Designing a nanobody against a UspA domain protein

The target is a UspA domain protein from Halobacteria: MVIVAAISDSDQSREIAARADELARAFDDRLHLVHVTEETEYTRIVEKQSGTRETDTGSVEDNAAGRAAEGLDEVVSADYEVVGRVGNPGKKVVEYAAEVDARYIVIGGRSRSPVGKALFGSVTQSILLNADRPVVTLTTPE

The starting nanobody, numbered sequentially along its chain, is: QVQLVESGGGLVQAGGSLRLSCAASGSIDNIFGMGWYRQAPGKQRELVAAIVGDGKIVYADSVKGRFTLSRDNAKNTVYLQMNSLKPEDTAVYYCNVVADNSYWGQGTQVTVSS

This is the structural model for those sequences.
Amino acid sequence: MVIVAAISDSDQSREIAARADELARAFDDRLHLVHVTEETEYTRIVEKQSGTRETDTGSVEDNAAGRAAEGLDEVVSADYEVVGRVGNPGKKVVEYAAEVDARYIVIGGRSRSPVGKALFGSVTQSILLNADRPVVTLTTPE
Amino acid sequence: QVQLVESGGGLVQAGGSLRLSCAASGSIDNIFGMGWYRQAPGKQRELVAAIVGDGKIVYADSVKGRFTLSRDNAKNTVYLQMNSLKPEDTAVYYCNVVADNSYWGQGTQVTVSS
């Protein structure tokens, strides 16, 4: 089967990838690192392309996923793919996990506020509420 | 699954015109990006023209004033009118539609001879 990890260009992506790699190796699963480019960011990228003679090969979302995955080969030993999508991040991660019949979805989340309550970002909360399969959520130590 | 089919490519003399079309084989809802990219042999793919956001049209600097992108929403079809063609416009032209998924066509060859 497949372990799906949701990555971004945040600092947490290395830990997400590392934990997803551990699960993939433990289950003898493949690992898919999924990055979702939001609609507004897609628009900004296309607007920037108008002023250049060359862009990266592949689509906007594939290039963005490749950039988000830079250096993650250092923390992943399982056989893995990098996957790019465009749209709402929470919705697209859940949809992609269903498409590949993932065993687990691995995501990050904010773990603490100054008053000691756990706070989840809107993307993490959307995945937790809408996923139809098990979700592994990392809490962030700083 | 939805497929994009490009047409209208071919061989044309410099200064000539071609009109590319891109038609979807099925319905695509919630489109927020559509347009054309091109790739010449040995080169990276580059933007030609795209409709993004709420209808803003973006053109590569190299084609501004010569190419016109248009869309027929009723038919889910995007068109690229290419005028004043130059040999450097020679490439495979790919249609791209971005909605719930990103869709790419197979490409259509445009060759502009001197």

Every structure and binding outcome described here is computed rather than measured.

With G53N, predicted binding comes out weaker than for the starting design, our first reference. The binder's G53, in CDR2, only grazes target T43. The asparagine variant cannot be placed reliably on the target, so its contacts offer no explanation.

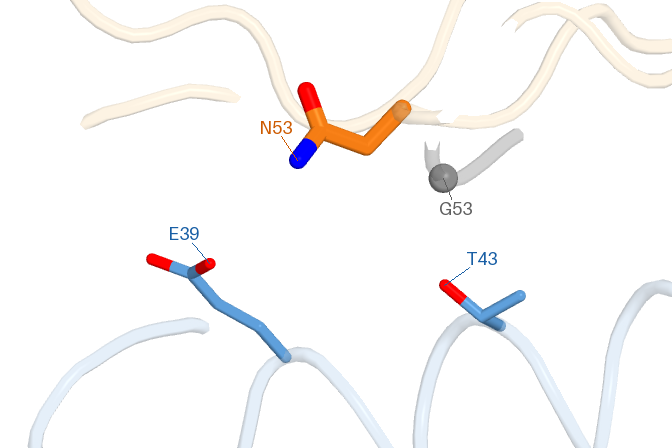
G53N near target E39 and T43, with the old side chain gray, the new one orange and target residues blue. Each close-up shows one of several predicted models, with close polar atoms joined by dashes; only those that persist from model to model count as bonds in the text.

The binder is modified through F32K, and its predicted affinity falls. In CDR1, F32 rests against target E39, Y42 and V86. Lysine might seem a good partner for that glutamate, but no dependable pose emerges, which suggests the ring's packing matters more.

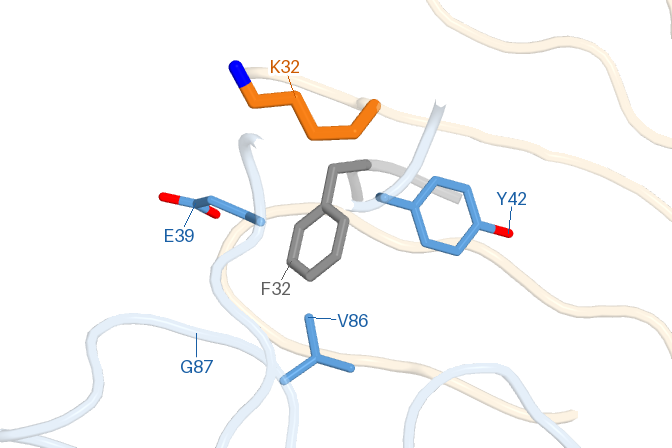
F32K beside target E39, Y42, V86 and G87.

Here's the takeaway for V58I with N101D: predicted binding improves. In CDR2, residue 58 trades contact with target S50 for the hydrophobic V46 while keeping E47. In CDR3, N101 only brushes target R85 and K92, whereas D101 forms a salt bridge with K92. Either substitution could be responsible, and both enter the new reference.

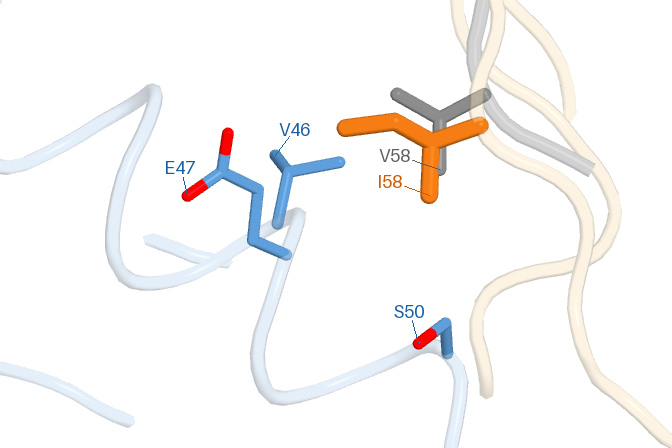
V58I beside target V46, E47 and S50.

Swapping in V52I and D101E is expected to leave a far weaker binder. The pose shifts, and CDR2 residue 52 moves from target T43 and V46 to Y42 and T43. The binder's E101 lacks the aspartate's bridge to target K92 and sits near target E99, where like charges may repel. The two effects cannot be separated.

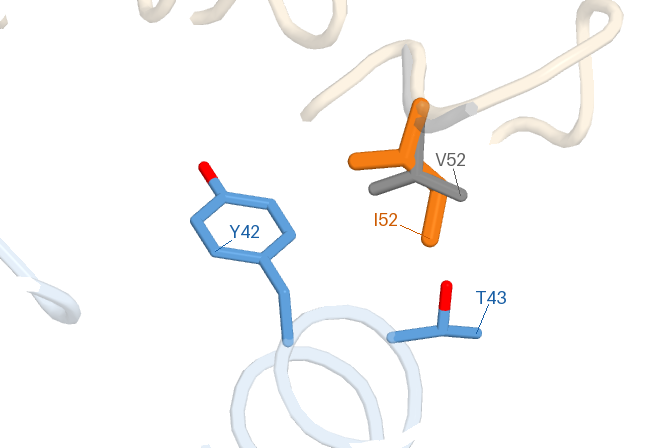
V52I near target Y42 and T43, with the old binder laid onto the new pose.

The way I read the prediction, S102R is a large loss for binding. S102, in CDR3, hydrogen-bonds to target E61 and touches V86. Arginine yields no trustworthy pose, perhaps because it is too long for this site, despite a charge that complements the glutamate.

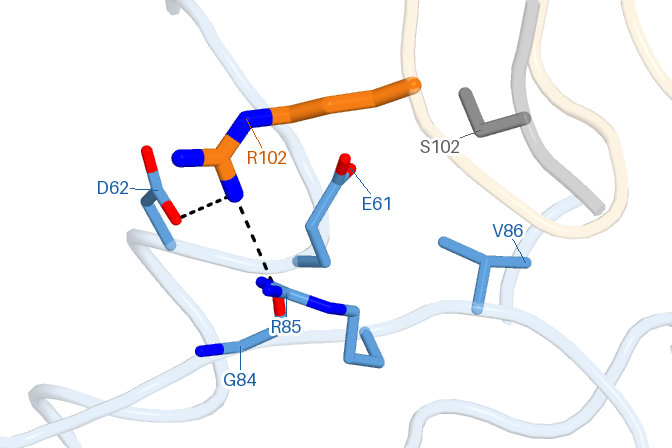
S102R among target E61, D62, G84, R85 and V86.

For the F32Y variant, predicted affinity falls relative to the reference. Phenylalanine lies against target E39 and Y42, while tyrosine keeps E39 but leaves Y42 for V86, G87 and K92. CDR3 gains salt bridges as the framework loses hydrogen bonds, so even one added hydroxyl seems to disturb the wider fit.

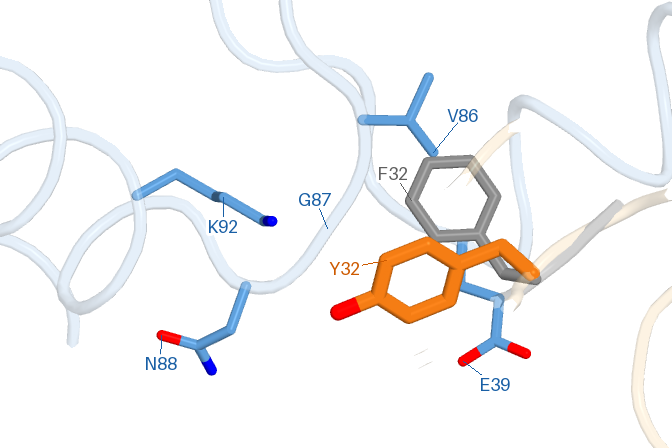
F32Y near target E39, V86, G87 and K92, with the old binder laid onto the new pose.

With N96A, computed binding comes out far weaker than for the reference. N96, at the base of CDR3, hardly meets target Y42, yet the alanine variant finds no convincing pose. The contacts don't explain this, though the asparagine may support the loop's shape.

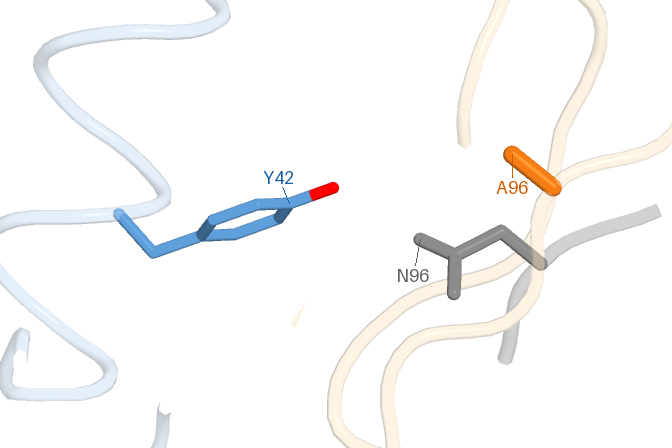
N96A near target Y42.

The binder is modified through F32I and G33R, and its predicted affinity drops sharply. Together they remove the CDR1 ring that meets target E39 and Y42 and replace a glycine that skims Y42 with a long, charged side chain. The resulting pose is uncertain, and lost packing, crowding or both could be the cause.

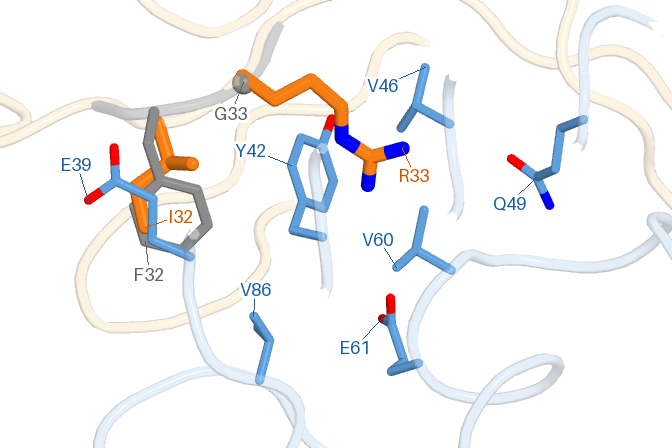
F32I and G33R near target E39, Y42, V46 and V86, with the variant laid onto the earlier pose.

Here's the takeaway for A99V: modelled binding improves. This CDR3 residue makes little contact either way, grazing target G87 as alanine and V86 as valine. The pose shifts, however: binder D100 gains a backbone hydrogen bond with target V86, binder D101 meets target E61, and some framework contacts are lost. Valine may act indirectly by shaping the loop. A99V joins the reference.

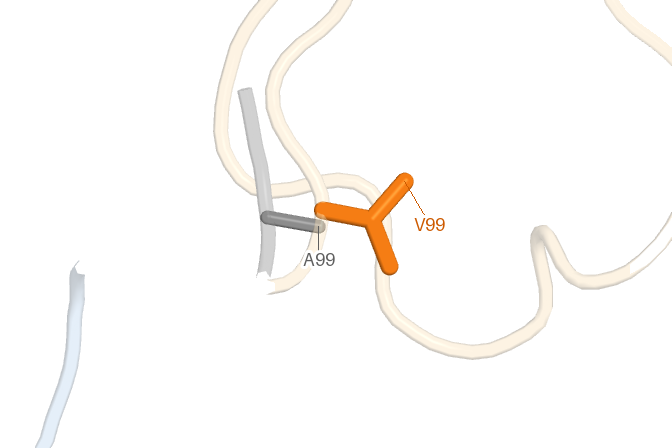
A99V, with the old binder laid onto the new pose.

Swapping in D100L is predicted to leave a much weaker binder. Besides its backbone bond to target V86, D100 forms a salt bridge with target K92, although the acidic E95 and E99 lie nearby. Leucine gives no reliable pose, suggesting that the aspartate is worth more than any repulsion it brings.

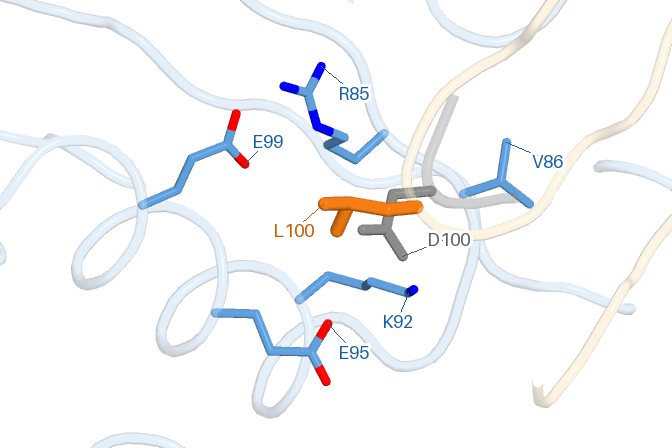
D100L among target R85, V86, K92, E95 and E99.

The way I see it, A50I is a non-event for predicted binding. In CDR2, alanine just reaches target V46, and isoleucine only brushes Y42 and V46. Binder V98 gains contact with target Y42, but the extra bulk appears merely tolerated, and the reference keeps A50.

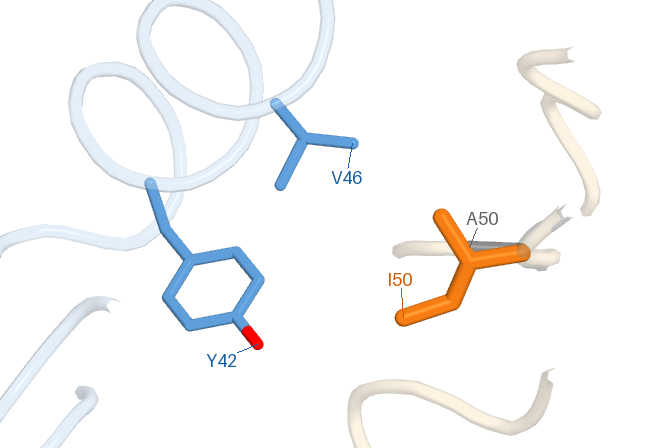
A50I near target Y42 and V46.

For the I58V variant, predicted affinity falls far below the reference. This reversal isolates one half of the earlier pair and shows that isoleucine matters in the present design. Both side chains touch target V46 and E47, so the partners alone don't explain the gap. The extra carbon may give a snugger fit.

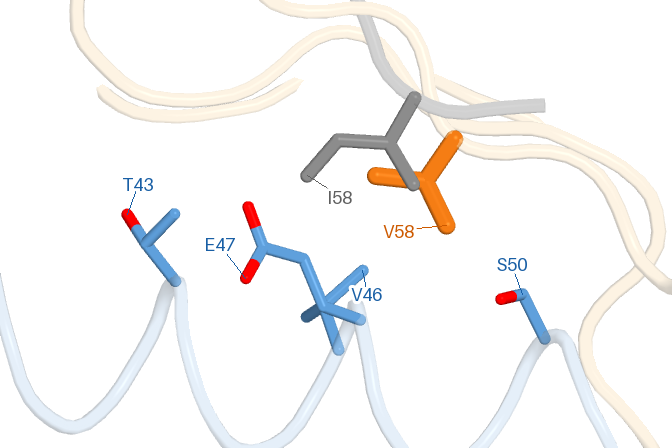
I58V beside target T43, V46, E47 and S50.

With V98F, modelled binding comes out much weaker than for the reference. V98, in CDR3, sits against target V86. Phenylalanine is also hydrophobic but produces no credible pose, plausibly because its ring needs more room than this spot offers.

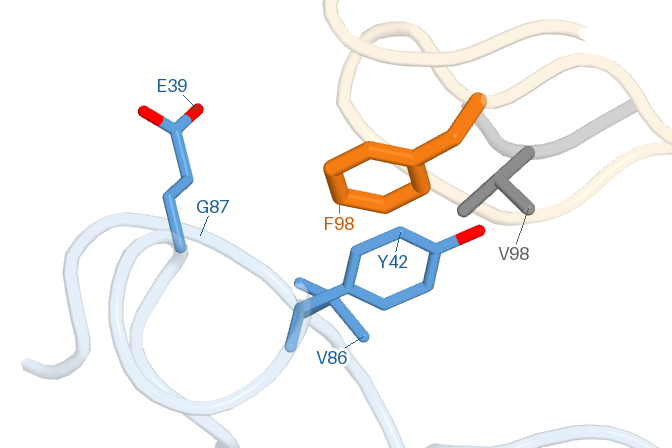
V98F among target E39, Y42, V86 and G87.

The binder is modified through D101E and S102P, and its computed affinity falls steeply. In the reference, D101 touches target E61 and forms a salt bridge with R85, while S102 hydrogen-bonds to target E61 through both backbone and side chain. The variant has no dependable pose. Proline lacks both the backbone NH and the hydroxyl, and glutamate may misplace the charge, so either could contribute.

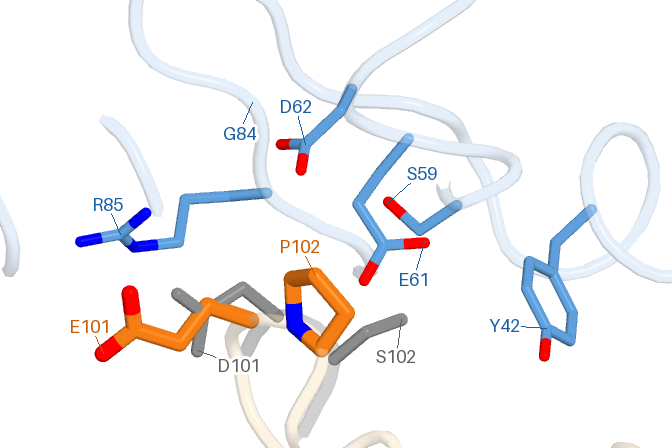
D101E and S102P near target S59, E61, D62 and R85.

Here's the takeaway for G53P: predicted binding improves. The reference's glycine has no steady target contact, whereas proline nestles against target E39 and Y42. Binder V52 also gains contact with target V46, and binder F32 with target G87. Since asparagine fares worse here in the starting design, the benefit may come from a compact nonpolar ring that also stiffens CDR2. G53P is kept.

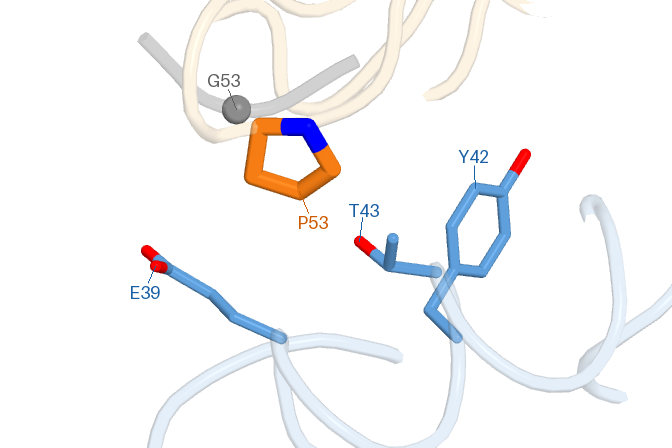
G53P beside target E39, Y42 and T43.

The best design combines G53P, V58I, A99V and N101D, and is predicted to bind far better than the start, with a confidently modelled interface. Its sequence is: QVQLVESGGGLVQAGGSLRLSCAASGSIDNIFGMGWYRQAPGKQRELVAAIVPDGKIIYADSVKGRFTLSRDNAKNTVYLQMNSLKPEDTAVYYCNVVVDDSYWGQGTQVTVSS

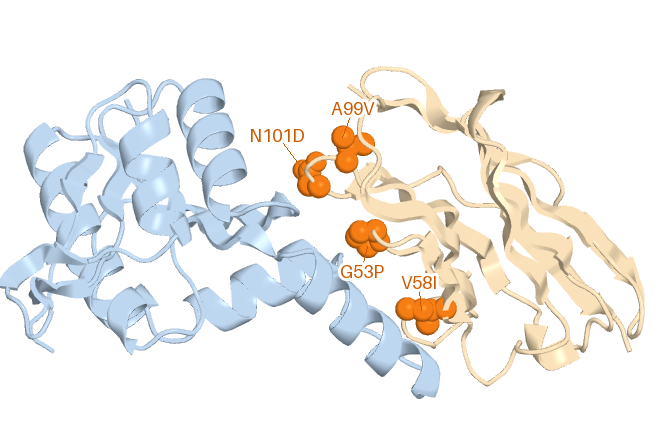
The whole final complex, with the target pale blue, the binder pale orange and side chains that differ from the start as orange spheres.

For this target, the predictions favor closely fitted nonpolar side chains against the helix bearing E39, Y42, T43 and V46. On the binder, that means phenylalanine at 32, valine at 52, proline at 53 and isoleucine at 58, with K56 pairing with target E47. The framework contributes too, though it goes untested: Y37 hydrogen-bonds to target Q49, L47 lies against the helix, and R45 and D61 make backbone bonds to target T55 and S50.

In CDR3, the predictions favor valines at 98 and 99, followed by short polar side chains: D100 for target K92, D101 for target R85 and S102 for target E61. They argue against replacing the binder's F32, adding bulk at 98 or 102, making 100 hydrophobic or shortening I58. They also favor keeping the binder's N96, despite how little of the target it touches.